How a nanobody meets the helix, loop and strands of YdaF

The surface covered here is a mixed one. Part of it is a helix that shows acidic side chains and tyrosines, part is a loop rich in proline and valine, and part is a run of strands with charged residues along it. The target is the YdaF protein from Weissella, possibly one domain of it, and the binder is a nanobody. Every structure here is a model and every verdict on binding is a prediction read from a modelled interface; nothing has been measured.

Target sequence: MGELKTRLANLTQFESERLVMRHAVETDAADMYELFHDPEVTRWIHVPVPESVAETLEYSIRRYHLADPLGKYVLIEKASGKMIGSIDIRLTEKNASAETGYVLNHDYWGAGYMTEALKAVIRVGFEQLGLHRIESYHAPANAASGRVMQRAGMTYEGRLRDYERLPNGTFVDSNVYSILKTEYDH
Starting binder sequence: QVQLVESGGGSVQAGGSLRLSCAASGYTDGIYLRAWFRQAPGKGDERVAVIRLFSGTTNYADSVKGRFTISQDNAKNTVYLQMNSLKPEDTALYYCASFTFPSPFSFTYNWGQGTQVTVSS

Folding the sequences together gives this model.
Amino acid sequence: MGELKTRLANLTQFESERLVMRHAVETDAADMYELFHDPEVTRWIHVPVPESVAETLEYSIRRYHLADPLGKYVLIEKASGKMIGSIDIRLTEKNASAETGYVLNHDYWGAGYMTEALKAVIRVGFEQLGLHRIESYHAPANAASGRVMQRAGMTYEGRLRDYERLPNGTFVDSNVYSILKTEYDH
Amino acid sequence: QVQLVESGGGSVQAGGSLRLSCAASGYTDGIYLRAWFRQAPGKGDERVAVIRLFSGTTNYADSVKGRFTISQDNAKNTVYLQMNSLKPEDTALYYCASFTFPSPFSFTYNWGQGTQVTVSS
Repeated sequence: MGELKTRLANLTQFESERLVMRHAVETDAADMYELFHDPEVTRWIHVPVPESVAETLEYSIRRYHLADPLGKYVLIEKASGKMIGSIDIRLTEKNASAETGYVLNHDYWGAGYMTEALKAVIRVGFEQLGLHRIESYHAPANAASGRVMQRAGMTYEGRLRDYERLPNGTFVDSNVYSILKTEYDH
Repeated sequence: QVQLVESGGGSVQAGGSLRLSCAASGYTDGIYLRAWFRQAPGKGDERVAVIRLFSGTTNYADSVKGRFTISQDNAKNTVYLQMNSLKPEDTALYYCASFTFPSPFSFTYNWGQGTQVTVSS
């Protein structure tokens, strides 16, 4: 296991002002089902979402989050203890880089939570993991996601043509944002 | 990482049957959805069948309803497409897909390379 992967494995929890980012637990299943059952949240998910809390527990938590927790976090709102979203860190070790993606419960939009979480990932990625570059992608029509990346200090790099093949067989573009360690440090 | 390998393609006369297989290997425990797609010459891709592994619930494109059946063998990490009453219009490259955790992270699904089905009249 490389040094980056070991450091990420040791990063079991981190925080922002209002959020705890931790690995998922089985009791998160109801909140995770609520998160992904909302059509406004799932508008950009191109596969059918789980149909029940039981399916969410088995496939999203046990077989995905618990089976391989590396770099996978849920967002816990400190004030309520509720799991309100997820964010991840996916390493490309040879390049000292990572990709991050995120989702937030619809009831918590418009209060800066996602930007706060993304800034926390950027901070731990550079300060604790020793990354050189962090990147994220969004569907061009999902302007709100691009705004989160901009507010977190990331730079727009371009629109990648036919970058993703959707489950319905069509190809779509993706916008890419990134931030470098040298930019983070100033 | 999930890798998908299709088999069972070939040539058959109209009215005939074929059974396609799609074996999954690698990190397969998280797959909750499997699907069959086809790409006909000069046409876009069509999702012909989907199965939800937790419940066994299936869905089919209108073009194949009543003729095609998707099924699973969880012990072998394999899904099948039974294709009956084949028509020349069913001629296509057939390939499978798997979907792990539903998320905005569009990279949670994988594609096979495909197997050719040719139906002659």

Both chains are numbered sequentially, so binder numbers are not standard antibody numbers. In the starting model, binder Arg52 forms salt bridges with target Glu51 and Glu55, and binder Phe54 lies against Ala54, Glu55, Glu58 and Tyr59 of the target helix. The third loop reaches across to the strands, while binder Phe99, Tyr109 and Trp111 sit near target Pro167. The starting binder is the first template.

1. The first candidate is Gly30Arg/Phe105Val. Gly30, in the first loop, only grazes target Tyr59 and Arg63; Phe105, in the third, rests on Asp88, Gly101 and Tyr102. With both replacements in place, binding is predicted to improve over the template. Arg30 now lies along target Tyr64, and Val105 contacts Asp88, Arg90, Thr100 and Gly101, with a backbone hydrogen bond to Arg90. The smaller valine may let the loop sit closer to the strand, though the two replacements cannot be separated. Both are carried forward.

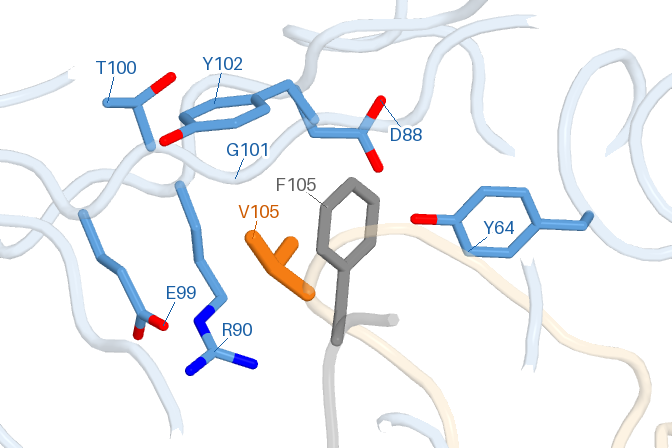
Phe105Val in close-up, with the old side chain gray, the new one orange, and target residues including Asp88, Arg90 and Gly101 blue. Here and below, any dashes link polar atoms that lie close in one sampled model; some don't hold up in repeat predictions, and the text doesn't count them.

2. Next comes Tyr32Leu/Phe107Leu. Tyr32 hydrogen-bonds to the backbone of target Pro48 and lies against Glu55 and Tyr59; Phe107 makes only marginal contact with Glu164. The Tyr32Leu/Phe107Leu variant, set against the template, is predicted to be a far weaker binder of the target. Leu32 still touches Glu55 and Tyr59, and Leu107 is as marginal as the phenylalanine was. Leucine has no hydroxyl, so the lost hydrogen bond to Pro48 is a plausible part of the cost. The template is unchanged.

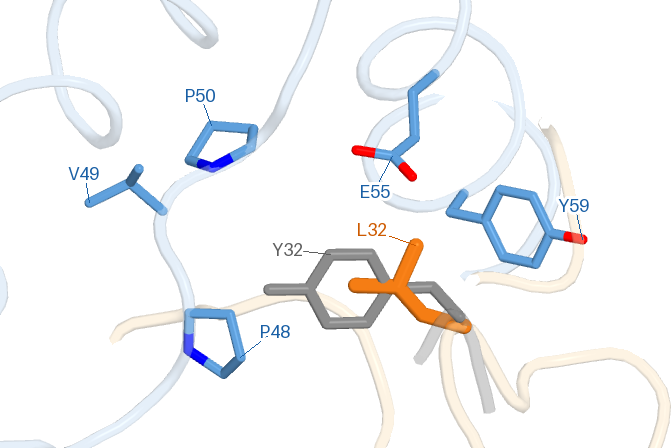
Tyr32Leu in close-up, with target residues Pro48, Glu55 and Tyr59 among those drawn.

3. This candidate is Arg30Asn/Phe99Tyr/Val105Ile. Arg30 lies on target Tyr64, Phe99 on Val47, Pro48 and Pro167, and Val105 on the strand residues around Asp88 and Arg90. In this variant, recognition of the target is predicted to be about equal to that of the template. Asn30 shifts to Arg63, Tyr99 keeps all its predecessor's contacts, and Ile105 keeps Asp88 and Arg90 but not the backbone hydrogen bond. The exchanges are conservative at 99 and 105, which may be why little changes. None of them is carried forward.

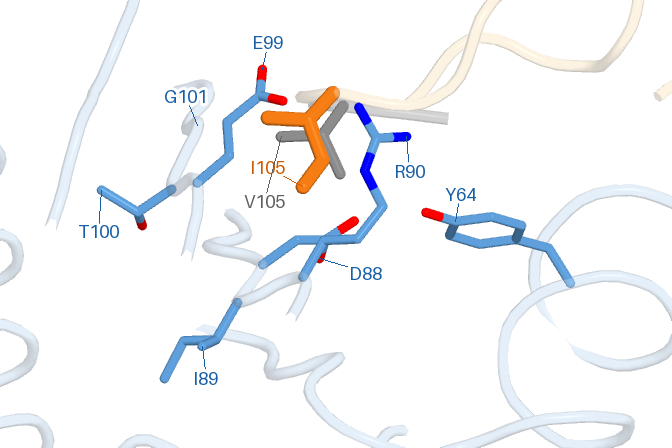
Val105Ile in close-up, with target residues Asp88, Arg90 and Gly101 among those drawn.

4. Leu33Phe/Phe107Leu puts a larger side chain at position 33 and a smaller one at 107. Leu33 touches target Pro48, and Phe107 again has only slight contact with Glu164. If the binder takes on Leu33Phe/Phe107Leu, its engagement with the target is expected to be impaired. Yet Phe33 still meets Pro48, Leu107 behaves like Phe107, and binder Ser103 even gains a hydrogen bond to Tyr64. Binder Phe99 loses Val47, but the contacts do not really explain the result. The template stays in place.

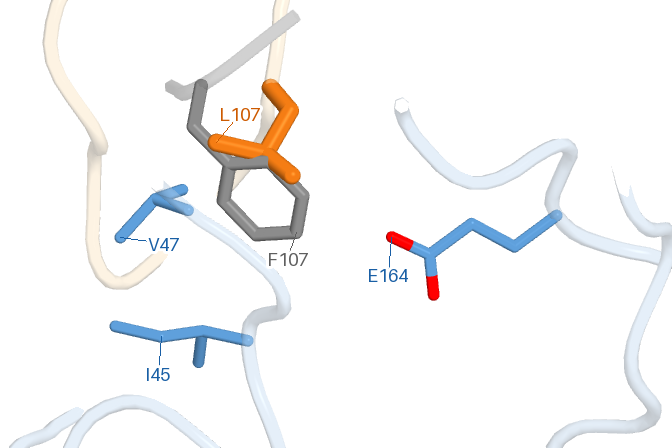
Phe107Leu in close-up, with target residues Ile45, Val47 and Glu164.

5. In Arg52Lys/Phe99Leu, Arg52 begins with salt bridges to target Glu51 and Glu55 and a hydrogen bond to the backbone of Val49, while Phe99 covers Val47, Pro48 and Pro167. If the pair is introduced into the binder, binding to the target is expected to weaken greatly. Lys52 keeps the hydrogen bond to Val49 but neither salt bridge, Leu99 keeps only Pro48, and the whole pose shifts. Lysine carries the same charge, so charge alone does not seem to replace arginine here, although Leu99 may share the blame. Neither replacement is kept.

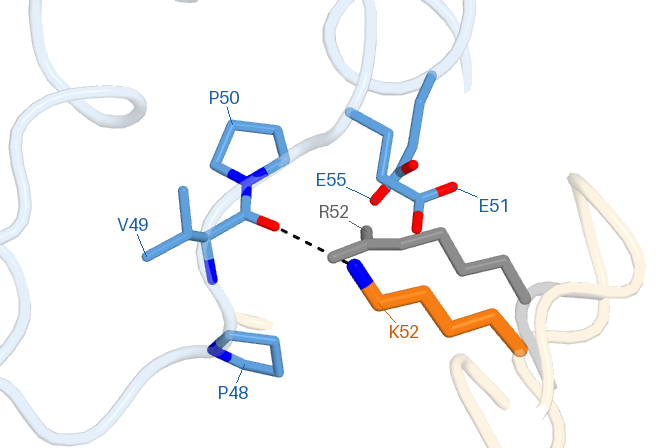
Arg52Lys in close-up, with target residues Val49, Glu51 and Glu55 among those drawn.

6. Phe99Ile/Pro104Gln changes two positions in the third loop. Phe99 has the contacts just described, and Pro104 lies against target Asp88, Gly101 and Tyr102. With Phe99Ile/Pro104Gln, binding is predicted to deteriorate sharply versus the template. Ile99 holds only Pro48. Gln104 gains hydrogen bonds to Ser86 and to the backbone of Ile87, but gives up the surface proline covered. The new polar contacts apparently do not repay the lost hydrophobic ones. The template carries on as before.

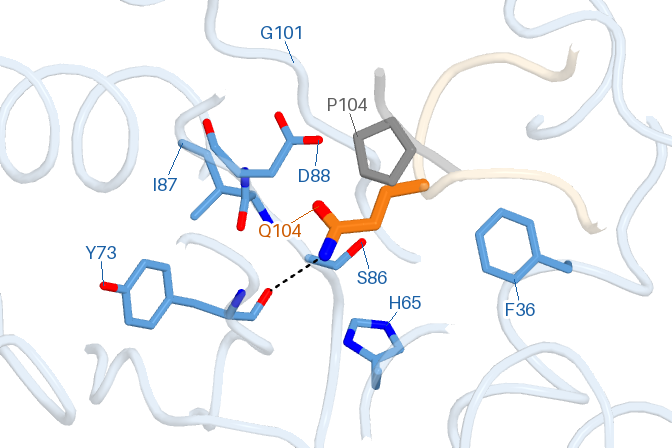
Pro104Gln in close-up, with target residues Ser86, Ile87, Asp88 and Gly101 among those drawn.

7. Ser103Gln/Phe107Leu/Tyr109Trp alters three third-loop residues. Ser103 touches target Tyr64, Phe107 skims Glu164, and Tyr109 hydrogen-bonds to Glu164 while also contacting Leu166 and Pro167. This variant, set against the template, is predicted to be a much weaker binder of the target. Gln103 adds a backbone hydrogen bond to Tyr64, and Leu107 moves onto His46 and Val47, but Trp109 retains only Pro167. Tryptophan's bulk may fit poorly there, though the set does not isolate it. All three are dropped.

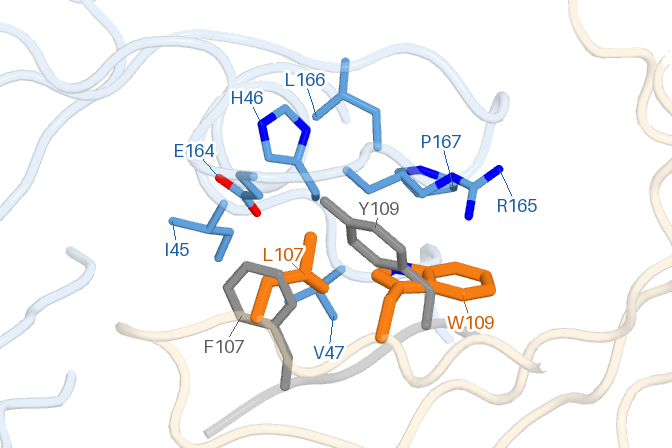
Tyr109Trp and Phe107Leu in close-up, with target residues His46, Val47, Glu164 and Pro167 among those drawn.

8. Phe54Trp/Phe99Val tests two aromatic positions. Phe54 rests on target Ala54, Glu55, Glu58 and Tyr59; Phe99 still covers Val47, Pro48 and Pro167. In the Phe54Trp/Phe99Val variant, recognition of the target is predicted to be far poorer than in the template. Trp54 reaches the same helix residues as phenylalanine, whereas Val99 finds no lasting hold on the target. The loss of the aromatic ring at 99 is the more visible defect, but Trp54 is not cleared by this pairing. The template is retained.

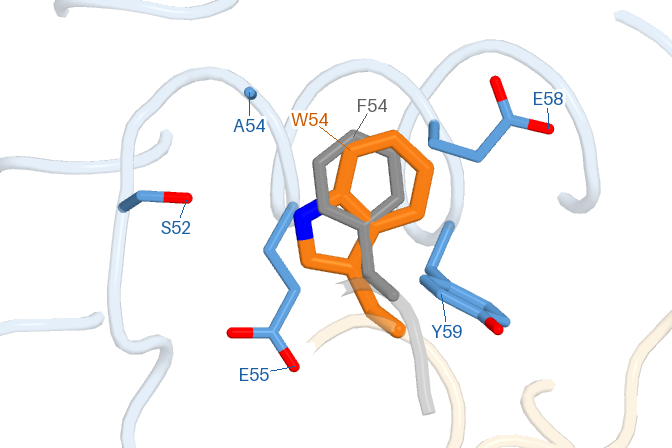
Phe54Trp in close-up, with target residues Ala54, Glu55, Glu58 and Tyr59 among those drawn.

9. Tyr32Asn/Pro102Leu joins the first and third loops. Tyr32 holds the backbone of target Pro48 and lies on Glu55 and Tyr59; Pro102 touches Phe36, Ile45 and Val47. If the binder takes on both replacements, its engagement with the target is expected to be severely impaired. Asn32 keeps only Tyr59, Leu102 trades its predecessor's contacts for a backbone hydrogen bond to Tyr64, and the pose shifts. The small, polar asparagine probably covers too little of the helix. Neither replacement goes forward.

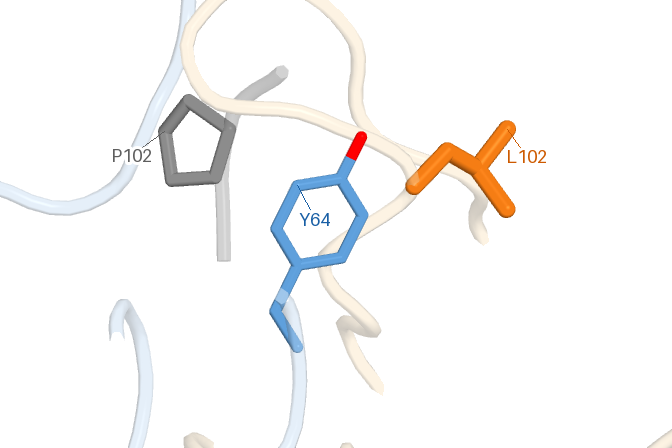
Pro102Leu in close-up with target Tyr64, the old binder laid onto the new pose.

10. Asp29Tyr/Tyr32Val/Phe54Val changes the face turned to the helix. Asp29 makes a backbone hydrogen bond to target Arg63, Tyr32 is as before, and Phe54 covers Ala54, Glu55, Glu58 and Tyr59. If these replacements are introduced into the binder, binding to the target is expected to weaken greatly. Tyr29 keeps the backbone hydrogen bond and adds contact with Arg63, but Val32 and Val54 each retain only Tyr59. Valine is probably too small to cover the helix at these positions. The template does not change.

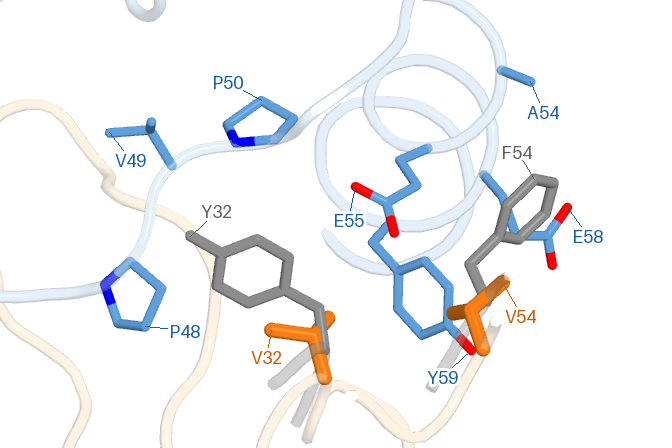
Tyr32Val and Phe54Val in close-up, with target residues Pro48, Glu55, Glu58 and Tyr59 among those drawn.

11. Pro102Arg/Tyr109Gly places a charge at one third-loop position and removes a side chain at another. Pro102 touches target Phe36, Ile45 and Val47; Tyr109 hydrogen-bonds to Glu164 and lies near Leu166 and Pro167. With Pro102Arg/Tyr109Gly, binding is predicted to improve over the template. The pose shifts, Arg102 forms a salt bridge with Glu99 despite sitting near the positive Arg90, and Gly109 touches nothing lasting. The opposite charges of Arg102 and Glu99 offer a likely reason, but the pair is not separated. Both replacements join the template.

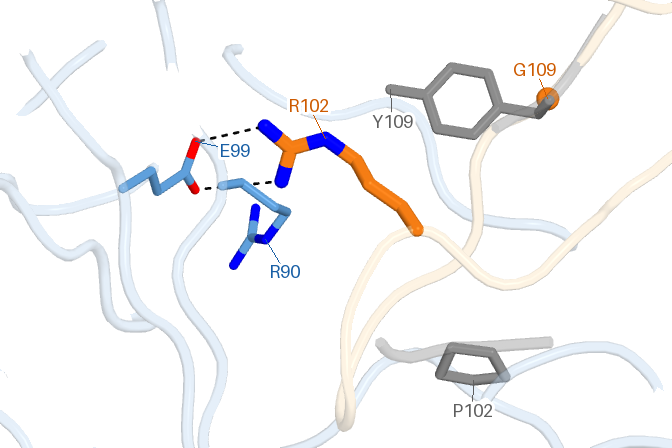
Pro102Arg and Tyr109Gly in close-up with target residues Arg90 and Glu99, the old binder laid onto the new pose.

12. Tyr32Leu/Leu53Thr/Phe107Leu starts from that shifted pose. Tyr32 now hydrogen-bonds to target Glu55 and touches Pro48 and Tyr59, Leu53 only brushes Tyr59, and Phe107 covers Val47, Pro48 and Pro167. This variant, set against the template, is predicted to be a stronger binder of the target. Leu32 lies on Tyr59 and Arg63 with a backbone hydrogen bond to Tyr59. Thr53 hydrogen-bonds to Arg63 and, through its backbone, to Tyr59, while Leu107 keeps its predecessor's contacts. Threonine's polarity suits the new bond to Arg63. Tyr32Leu/Phe107Leu fared badly in the earlier template, so the gain depends on Leu53Thr, the altered pose or both. All three are carried forward.

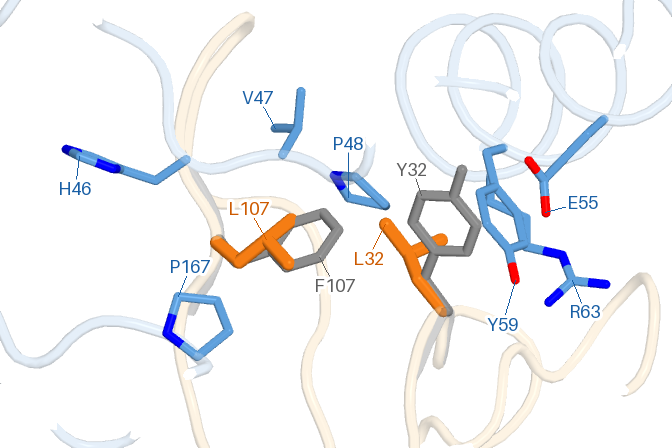
Tyr32Leu and Phe107Leu in close-up, with target residues Val47, Tyr59, Arg63 and Pro167 among those drawn.

13. Arg52Gly/Phe54Ile returns to the second loop. Arg52 bridges target Glu51 and Glu55 and holds the backbone of Val49; Phe54 covers Ala54, Glu55, Glu58 and Tyr59, with a backbone hydrogen bond to Tyr59. In the Arg52Gly/Phe54Ile variant, recognition of the target is predicted to be poorer than in the template. Gly52 only grazes Tyr59, and binder Ser55 and Thr57 lose their hydrogen bonds to Glu51. Ile54 keeps Glu58, Tyr59 and the backbone bond. Losing arginine's positive charge beside two glutamates is a likely cost. The template stands.

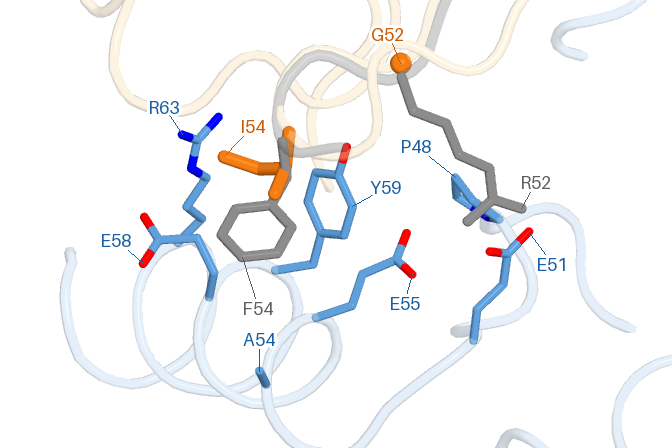
Phe54Ile and Arg52Gly in close-up, with target residues Glu51, Glu55, Glu58 and Tyr59 among those drawn.

14. Arg52Asp/Val105Tyr reverses the charge at 52 and enlarges 105. Arg52 has the same contacts as above; Val105 touches target Ile45 and Val103 and shares a backbone-to-backbone hydrogen bond with His46. If the binder takes on Arg52Asp/Val105Tyr, its engagement with the target is expected to be impaired. Asp52 turns to Tyr59, while Tyr105 keeps the old contacts and adds Gly101 and Tyr102. An acidic residue near Glu51 and Glu55 should be repelled, which fits the result, though Tyr105 is not exonerated. Both are set aside.

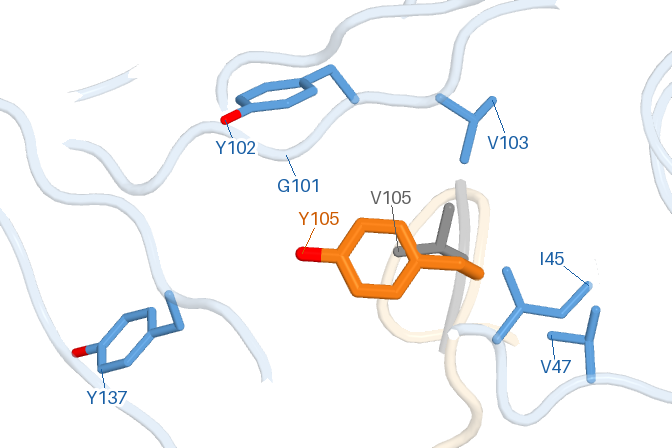
Val105Tyr in close-up, with target residues Ile45, Gly101, Tyr102 and Val103 among those drawn.

15. Leu32Met/Arg52Ser pairs a mild change with a loss of charge. Leu32 lies on target Tyr59 and Arg63 and makes a backbone hydrogen bond to Tyr59; Arg52 still bridges Glu51 and Glu55. If the pair is introduced into the binder, binding to the target is expected to weaken. Met32 keeps Tyr59 and its backbone bond, swapping Arg63 for Pro48. Ser52 hydrogen-bonds to Tyr59 but cannot form a salt bridge, the likelier source of the loss. The template is left as it was.

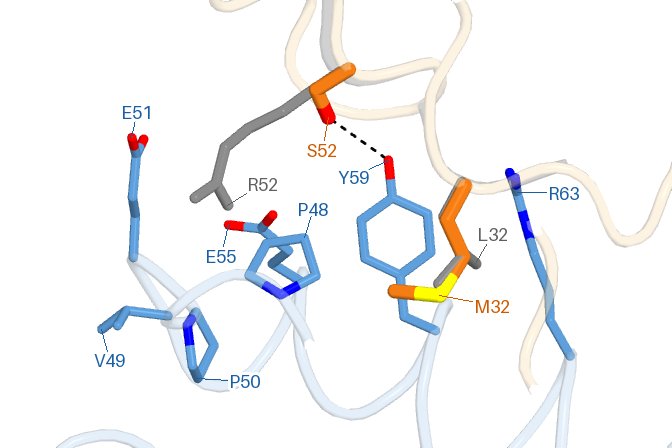
Arg52Ser and Leu32Met in close-up, with target residues Glu51, Glu55, Tyr59 and Arg63 among those drawn.

16. Ile31Phe/Phe101Val/Pro104Leu spans two loops. Ile31 makes a backbone hydrogen bond to target Arg63, Phe101 covers Val47, Tyr59, Ser60 and Tyr64, and Pro104 lies on Tyr64, Ser86, Asp88 and Gly101. With these replacements, binding is predicted to deteriorate versus the template. Phe31 switches its backbone bond to Tyr59, Val101 retains only Tyr64, and Leu104 exchanges Gly101 for Ile87. The smaller side chain at 101 leaves more of the target uncovered, a probable contribution. None of the three is adopted.

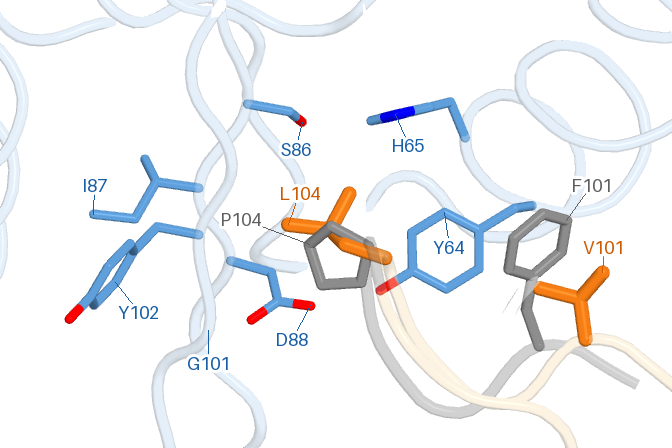
Pro104Leu and Phe101Val in close-up, with target residues Tyr64, Ser86, Asp88 and Gly101 among those drawn.

17. Ile31Met/Leu32Lys alters neighbours in the first loop. Ile31 has its backbone hydrogen bond to target Arg63, and Leu32 its contacts with Tyr59 and Arg63. This variant, set against the template, is predicted to be a weaker binder of the target. Met31 merely brushes Tyr59. Lys32 gains a salt bridge with Glu55 and touches Pro48, but binder Thr53 loses its hydrogen bonds to Tyr59 and Arg63. The added charge pair apparently does not offset those losses. The template is kept.

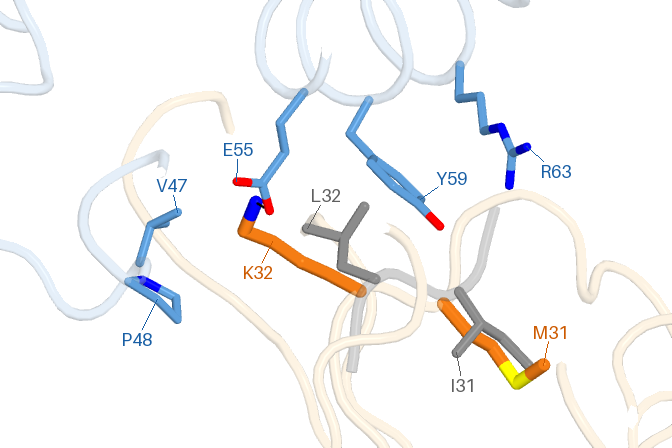
Leu32Lys and Ile31Met in close-up, with target residues Pro48, Glu55, Tyr59 and Arg63 among those drawn.

The overall best is therefore the twelfth candidate, predicted to bind far better than the starting design. It carries Gly30Arg, Tyr32Leu, Leu53Thr, Pro102Arg, Phe105Val, Phe107Leu and Tyr109Gly.

Final binder sequence: QVQLVESGGGSVQAGGSLRLSCAASGYTDRILLRAWFRQAPGKGDERVAVIRTFSGTTNYADSVKGRFTISQDNAKNTVYLQMNSLKPEDTALYYCASFTFRSPVSLTGNWGQGTQVTVSS

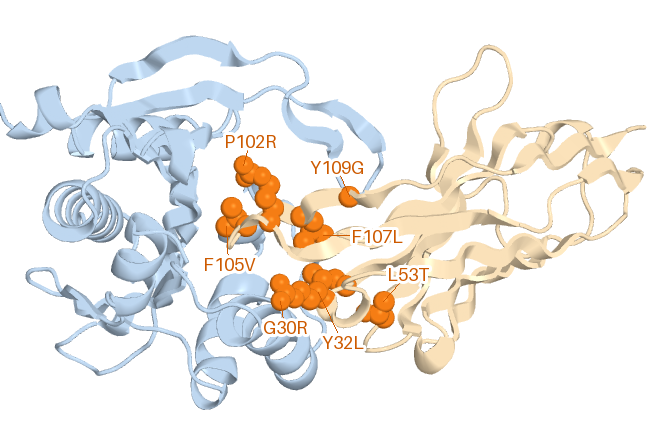
The whole final complex, with the target pale blue, the binder pale orange, and the side chains that differ from the start shown as orange spheres.

What this target wants, as far as the predictions go, begins with arginine at binder position 52, facing target Glu51 and Glu55. Lysine, glycine, aspartate and serine all appear in weaker candidates, always with a partner change. At 54 the predictions favor phenylalanine against the helix; tryptophan, valine and isoleucine appear only in losing combinations. Position 99 favors an aromatic residue near target Pro48 and Pro167: tyrosine is tolerated, whereas leucine, isoleucine and valine accompany large losses.

Position 32 depends on its surroundings. Leucine works in the final pose, beside Thr53, but not in the earlier template. Thr53 offers polar contact with target Tyr59 and Arg63, and Arg102 offers a positive charge to Glu99. At 105 a compact, branched side chain, valine or isoleucine, serves well. Phe101 and Pro104 are best left alone, since their replacements appear only in weaker candidates, and glycine is acceptable at 109.

The things to avoid are removing or reversing the charge at 52, shrinking the aromatic residues at 54 and 99, and assuming that a new hydrogen bond or salt bridge will pay for lost contacts elsewhere. Because the replacements were always tried in groups, these remain preferences to test one at a time.